# An antibody Fv against a bacterial thioredoxin-like fold protein

The starting antibody covered a surface of loops and helices on a bacterial thioredoxin-like fold domain-containing protein, where exposed leucines and prolines lay among histidines and charged side chains.

Target sequence: MKNNKIQNPKSKIQNSPSDGGDACHVMEEGEILNPHLTELPLHEAILYGDRVLTAKFSKRLSCAIKHLPIRLRFRYEHSTEAAIEAGIAKDPTLVLDGEIFLEGLVPAEEITEKFERWLAREDPKSS

Starting design: VH: EVQLVQSGAEVKKPGESLKISCKGSGYRFILAAIGWVRQMPGKGLEWMGIIIPLVSVARYSPSFQGQVTISADKSITTAYLQWSSLKASDTAMYYCARVGGSGSIDNLHWGQGTLVTVSS VL: DIVMTQTPLSSPVTLGQPASISCRSSQSLVDFNGDNELYWLQQRPGQPPRLLIYEASNRASGVPDRFSGSGAGTDFTLKISRVEAEDVGVYYCMQMVEPPYTFGGGTKVEIK

Co-folded model of the target and the binder:
């Protein structure tokens, strides 16, 4: 009979950056996410960790914030020495504007939720 | 669940001012942008401009720059479209639209429209 | 500004027959992620616009499967496999790859 073993490849095309649909991509050094939102402040993101894990994380990040009002300049840091000096304890770790933001390899949905919460945080000076 | 509720129809005379509103609910207002679209009688859709409430910055299509003001009040989750001096040619239907604001799904939602009639 | 050109301007269709609407852009609509930022809207008589298709090919919530979108880059198509009476209205393509966002001129679908 037909093989009913669940052959559920990821329900979205994550490894095909080329021709449309909701395709995440592995980010390049210095790339700006949401570059068209020039009215927004440019936040600095540094992703610490192993080349394999940071590539996976950056791919998730590129989709996770696409529809959020945030503009990021993205960099990798693969040096273990630099990670130790920065107090990084987990691989990978995303640092946003100099502060630890997300630790570990997490699903894109969790990345989106963290950024949503961060964007919605109360500003004690706004009222 | 997402709702954009616009203020009611307006009948005005040339030279009068007007401010129409678009109240968002069912989503985090500051996580999205609000666009304004004009539809003149019997015509197609025209993008007027957009506001990002998070930073209170508006960007206008060139033909609307200096013609209208787009603003937002985060505390009441409301965006506005405003004229200082209406012209008869401003007679149209005006829609607001939510742009973005979460994930990758249903990132464009429309209000019901506000009919503005400007006549002597 | 990105120019959006729709054809045809009018599409009279016999009930139950297919309709096809073309949209061409003056520039690529592919964003930084490789997604096509092309949207299809339906406007029934007397109603606000309604999202049908997002990112070229994905049906919005509650949209019947007789609507399908395809294309990439600068050339896009909306198809209605079997036109129903409720499908009468004007259809617009819209780009959201860069501000100012722009619309096609619209295609009126009507029953002949």
């Amino acid at each position: 009979m037909k093989n009913n073993k669940i052959q559920n490849p990821k329900s979205k095309i994550q490894n095909s950056p080329s021709d449309g649909g909701d395709a995440c991509h592995v980010m390049e050094e210095g790339e700006i996410l949401n570059p068209h939102l020039t009215e927004l402040p440019l936040h600095e993101a540094i992703l610490y960790g192993d080349r394999v894990l940071t590539a996976k994380f950056s791919k998730r990040l590129s989709c996770a914030i696409k529809h959020l009002p945030i503009r990021l300049r993205f960099r990798y840091e693969h040096s273990t020495e630099a990670a130790i000096e920065a107090g990084i304890a987990k691989d990978p770790t995303l640092v946003l504007d100099g502060e630890i933001f997300l630790e570990g390899l997490v699903p894109a949905e969790e990345i989106t939720e963290k950024f949503e919460r961060w964007l919605a945080r109360e500003d004690p000076k706004s009222s | 669940e997402v709702q954009l509720v616009q203020s009611g129809a307006e009948v005005k005379k040339p030279g009068e001012s007007l401010k129409i509103s678009c109240k968002g609910s069912g989503y985090r207002f500051i996580l999205a942008a609000i666009g304004w679209v004009r539809q003149m009688p019997g015509k197609g859709l025209e993008w007027m401009g957009i506001i990002i409430p998070l930073v209170s910055v508006a960007r206008y299509s060139p033909s609307f720059q200096g013609q209208v003001t787009i603003s937002a009040d985060k505390s009441i989750t409301t965006a506005y479209l405003q004229w200082s001096s209406l012209k008869a040619s401003d007679t149209a239907m005006y829609y607001c639209a939510r742009v973005g604001g979460s994930g990758s799904i249903d990132n464009l939602h429309w209000g019901q429209g506000t009919l503005v009639t400007v006549s002597s | 500004d990105i120019v959006m050109t729709q054809t045809p301007l009018s599409s009279p269709v016999t009930l139950g027959q297919p309709a096809s609407i073309s949209c061409r852009s003056s520039q690529s609509l592919v964003d930084f992620n490789g997604d096509n930022e092309l949207y299809w809207l339906q406007q029934r008589p007397g109603q606000p616009p309604r999202l049908l298709i997002y990112e070229a090919s994905n049906r919005a919530s509650g949209v019947p499967d007789r609507f399908s979108g395809s294309g990439a880059g600068t050339d896009f198509t909306l198809k209605i496999s079997r036109v129903e009476a409720e499908d009468v209205g004007v259809y617009y393509c819209m780009q959201m790859v860069e501000p100012p966002y722009t619309f096609g001129g619209g295609t009126k679908v009507e029953i002949k």

All structures and binding effects described here were computed, and none was measured. Binder residues carry VH or VL, while residues without a chain label belong to the target. Numbering runs sequentially along each chain. Each step was built on the current lead and compared with it.

## The VH loops and CDR-L1

Step 1 put arginine in place of VH Leu54, which rested on Pro69. The modelled interface deteriorated. The arginine hydrogen-bonded to the Pro69 backbone, met Leu119 and paired with Glu122, but these gains perhaps did not repay the loss of nonpolar packing on the proline.

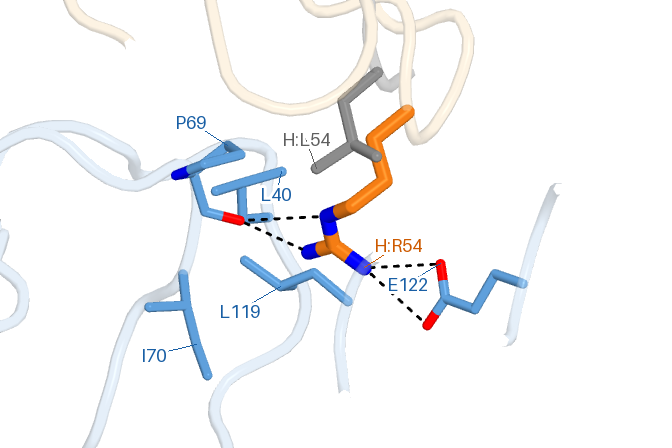
Arginine (orange) in place of VH Leu54 (gray), with target Pro69, Leu119 and Glu122 in blue. Throughout, dashed lines are the polar contacts of just the one model drawn; the description keeps to bonds found in a majority of the models.

Step 2 combined alanine in place of VH Arg28, arginine in place of VH Gly103 and leucine in place of VL Phe32. Both VH residues grazed the Glu116 area, while the phenylalanine lay against Leu33, Asn34, Pro35 and Lys66. The modelled interface deteriorated sharply, leaving no reliable pose. Losing the ring was a plausible cause, though not an isolated one.

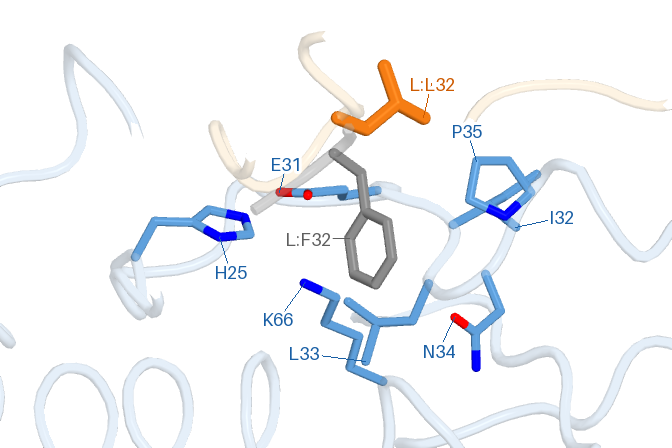
Leucine in place of VL Phe32, overlaid on the earlier pose beside Leu33, Pro35 and Lys66.

Step 3 tried alanine in place of VH Gly100, which brushed His67. The modelled interface deteriorated greatly, and the binder could not be placed with confidence. CDR-H3 may need glycine's small size or backbone freedom here.

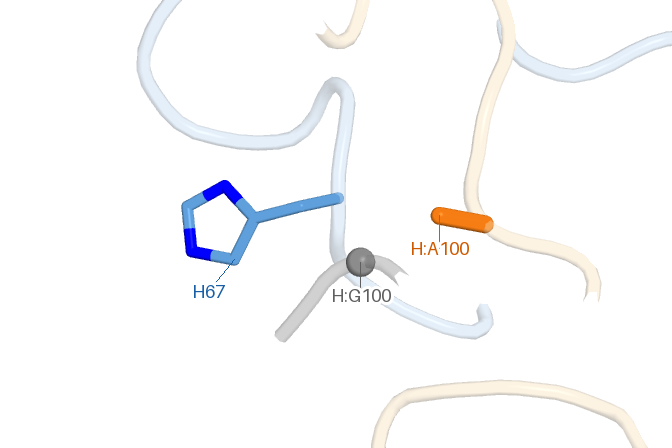
Alanine in place of VH Gly100, near His67.

Step 4 brought tyrosine in place of VH Leu54, on Pro69, and leucines in place of VL Asn33, hydrogen-bonded to His25 and Ser62, and VL Gly34, which skimmed Gly20. A large deterioration of the modelled interface followed. All the new side chains found packing partners, but the asparagine's hydrogen bonds vanished, VH Ile52 left Leu40 and VL Phe32 left Lys66. The combined bulk probably disturbed the fit.

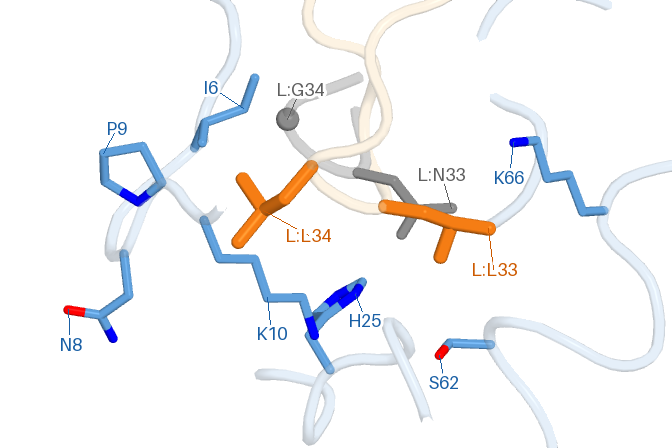
Leucines in place of VL Asn33 and VL Gly34, with Ile6, His25, Ser62 and Lys66.

Step 5 put lysine in place of VH Arg28 and histidine in place of VH Gly103, both marginal contacts, with tryptophan in place of VL Asp31, salt-bridged to Lys66. The modelled interface deteriorated severely. No dependable pose emerged, so removal of the acid remained only a suspected cause.

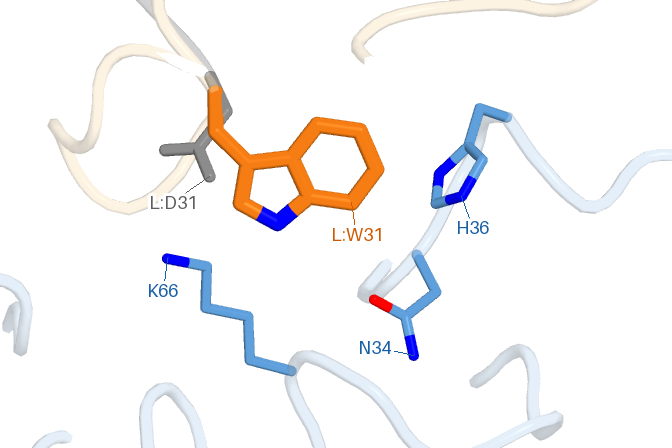
Tryptophan in place of VL Asp31, with Asn34, His36 and Lys66.

Step 6 tested tyrosine in place of VL Asn33, the partner of His25 and Ser62. This swap alone made the modelled interface much worse and its geometry uncertain. The site probably lacked room for a ring.

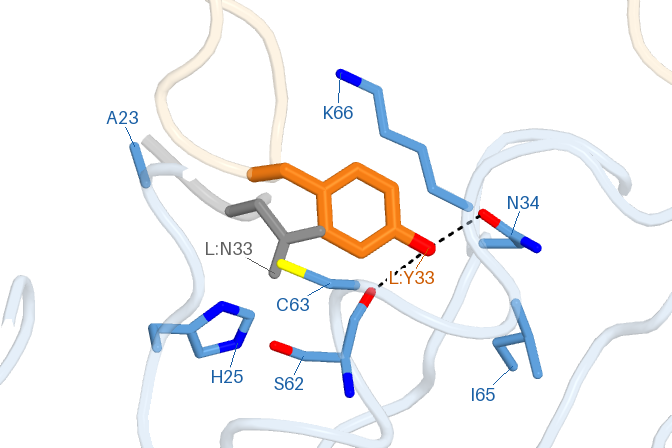
Tyrosine in place of VL Asn33, with His25, Ser62 and Lys66.

Step 7 introduced phenylalanine in place of VH Leu31, which leaned on Glu116 and Leu119. The modelled interface deteriorated. The ring kept those neighbours and added Leu68, so the contacts did not explain the result.

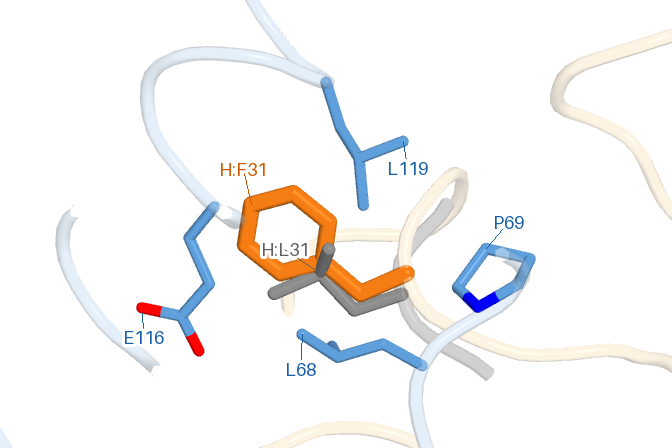
Phenylalanine in place of VH Leu31, with Leu68, Glu116 and Leu119.

Step 8 put serine in place of VL Asn33, which hydrogen-bonded to His25 and Ser62. The modelled interface improved, and this design became the current lead. The serine formed a backbone-to-backbone hydrogen bond with His25 and sat against Ser62 and Lys66. VL Phe32 also reached Met27 and Ser62, and VL Pro99 met His36. A smaller side chain apparently let CDR-L1 settle closer.

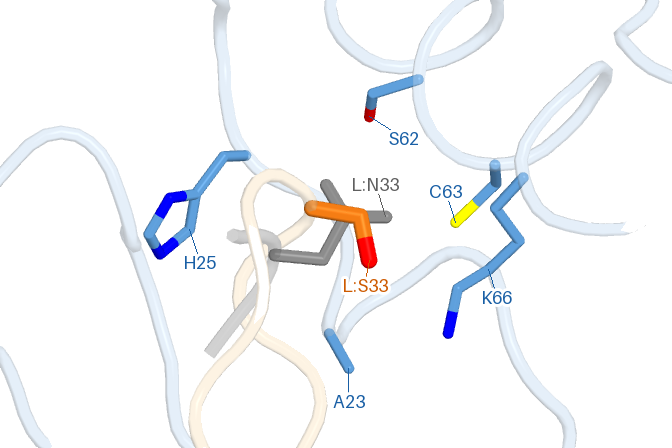
Serine in place of VL Asn33, with His25, Ser62 and Lys66.

## CDR-H3 and the VL loops around Lys66 and His67

Step 9 tried threonine in place of VH Gly103, at the fringe of His67 and Glu116. The modelled interface was essentially unchanged, and the swap was not kept. Threonine only grazed Glu116, apparently adding little, while the binder shifted and VH Ile30 lost Ala120.

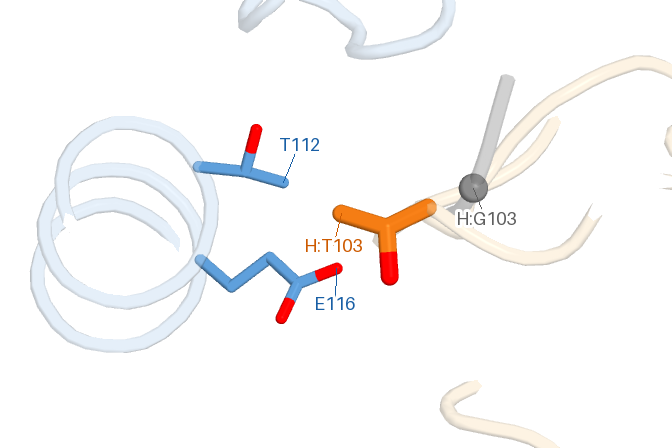
Threonine in place of VH Gly103, near Thr112 and Glu116.

Step 10 joined alanine in place of VH Gly100, near His67, with alanine in place of VL Phe32 and glycine in place of VL Ser33, which both contacted Ser62 and Lys66. The modelled interface deteriorated steeply, with no credible pose. The VH swap had done this alone, so the cost of the VL swaps was unknown.

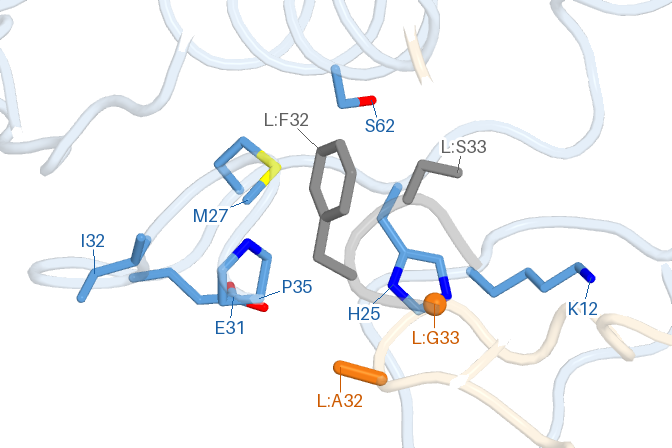
Alanine in place of VL Phe32 and glycine in place of VL Ser33, overlaid on the earlier pose with His25, Met27 and Ser62.

Step 11 put proline in place of VH Asn107, which touched and hydrogen-bonded to His67. The modelled interface became far worse, and placement was unreliable. Proline lacks a backbone NH and restricts the chain, so it may have distorted CDR-H3.

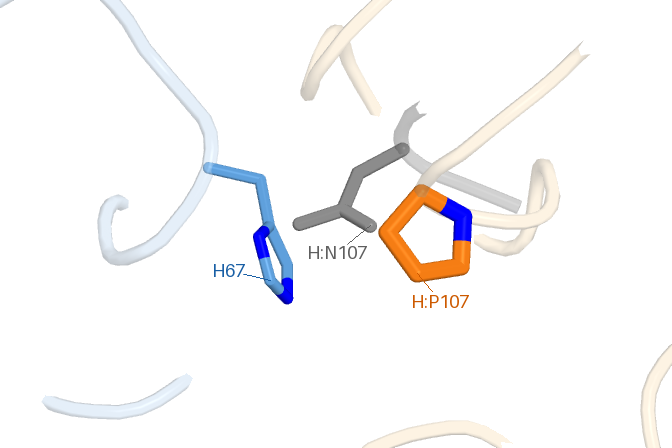
Proline in place of VH Asn107, beside His67.

Step 12 combined serine in place of VH Gly103, leucine in place of VL Asp35 and histidine in place of VL Pro99. The old residues had respectively skimmed His67 and Glu116, salt-bridged Lys66 and rested on His36. The modelled interface improved, and all three swaps entered the current lead.

VH Ser103 hydrogen-bonded to Thr112, VL Leu35 lay against Ala23, Cys24 and Lys66, and VL His99 stayed on His36, which gained a hydrogen bond from VL Tyr101. Other VL acids still paired with Lys66, perhaps making the aspartate dispensable. No single swap could be credited.

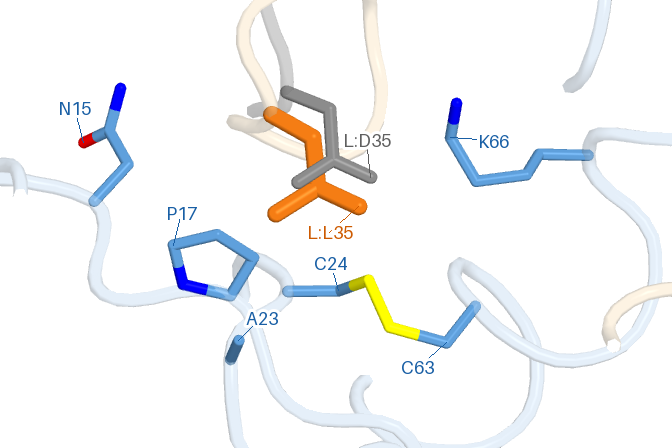
Leucine in place of VL Asp35, with Ala23, Cys24 and Lys66.

Step 13 introduced tyrosine in place of VH Ser102, lysine in place of VL Glu55 and glycine in place of VL Glu98. VL Glu55 had bonded to Lys66 and His67, whereas the others hardly reached the target. The modelled interface deteriorated heavily and gave no trustworthy pose. Repulsion between the new lysine and Lys66 was one possible contributor.

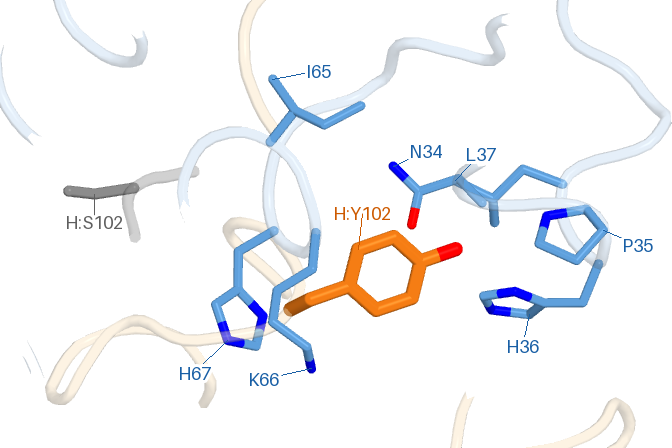
Tyrosine in place of VH Ser102, overlaid on the earlier pose with His36, Lys66 and His67.

Step 14 tested serine in place of VH Asn107, a hydrogen-bond partner of His67. The modelled interface held steady, and the current lead retained asparagine. Serine still touched His67, and a new hydrogen bond from VH Ser104 to that histidine may have compensated for the one lost.

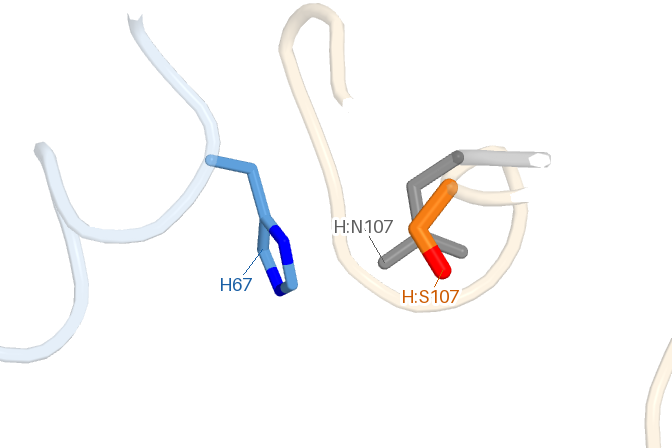
Serine in place of VH Asn107, beside His67.

## The Glu39 loop and the CDR-L1 tip

Step 15 put histidine in place of VH Arg28, which brushed Ala120, glutamate in place of VH Arg59, bonded to His36, Thr38 and Glu39, and arginine in place of VH Ser103, bonded to Thr112. Little changed in the modelled interface overall, and none was carried forward. VH His28 settled on Ala120 and VH Arg103 paired with Glu109, possibly offsetting the lost bonds and the like charges of VH Glu59 and target Glu39.

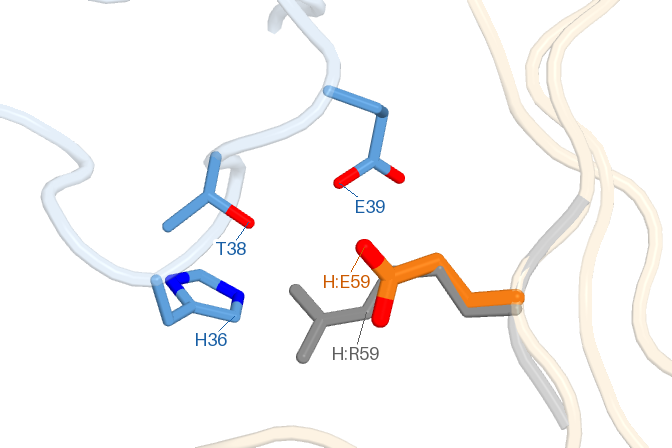
Glutamate in place of VH Arg59, with His36, Thr38 and Glu39.

Step 16 tried serine in place of VL Gly34, in faint contact with His25. The modelled interface deteriorated. Serine pressed against His25, but the binder shifted, VL Phe32 lost Met27 and VL Ser33 lost Cys24. Even a small side chain seemed to unseat its neighbours.

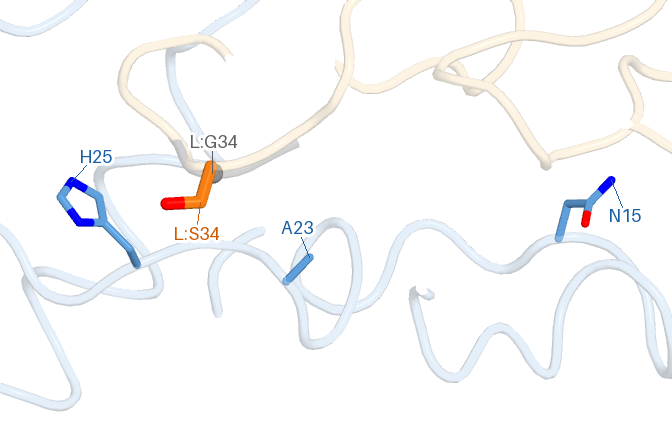
Serine in place of VL Gly34, with Ala23 and His25.

Step 17 put arginine in place of VL Phe32, whose partners included Met27, Leu33, Pro35 and Lys66. The modelled interface deteriorated drastically, with no convincing pose. A flexible, charged side chain probably suited this largely nonpolar patch poorly.

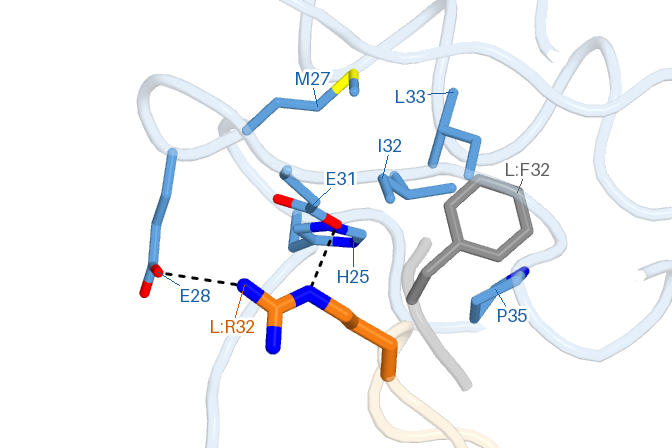
Arginine in place of VL Phe32, with Met27, Leu33 and Pro35.

## The whole interface

The best design came from step 12, carrying VH Ser103, VL Ser33, VL Leu35 and VL His99. Its modelled interface was greatly improved over the start and was predicted with moderate confidence.

Final design: VH: EVQLVQSGAEVKKPGESLKISCKGSGYRFILAAIGWVRQMPGKGLEWMGIIIPLVSVARYSPSFQGQVTISADKSITTAYLQWSSLKASDTAMYYCARVGGSSSIDNLHWGQGTLVTVSS VL: DIVMTQTPLSSPVTLGQPASISCRSSQSLVDFSGLNELYWLQQRPGQPPRLLIYEASNRASGVPDRFSGSGAGTDFTLKISRVEAEDVGVYYCMQMVEHPYTFGGGTKVEIK

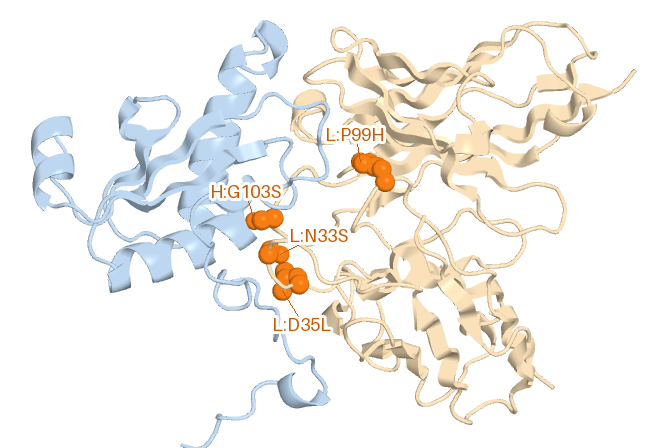
The final complex, with the target pale blue, the binder pale orange and the changed side chains as orange spheres.

The predictions favored an aromatic ring at VL Phe32, followed by compact VL Ser33 and VL Gly34, with the acids VL Asp31, VL Glu37 and VL Glu55 around Lys66. Nonpolar VL Leu35, hydrogen-bonding VH Ser103 and VL His99 were favored as a set. His67 was held by the VH Gly101 backbone and VH Asn107, where another small polar residue served about as well. Leucine suited VH positions 31 and 54, and VH Arg59 complemented Glu39, although it was replaceable alongside other swaps.

The predictions disfavored bulk at VL position 33, side chains at VH Gly100 or VL Gly34, proline at VH position 107 and arginine at VL position 32. Extra contacts from a larger side chain did not by themselves make a better modelled interface.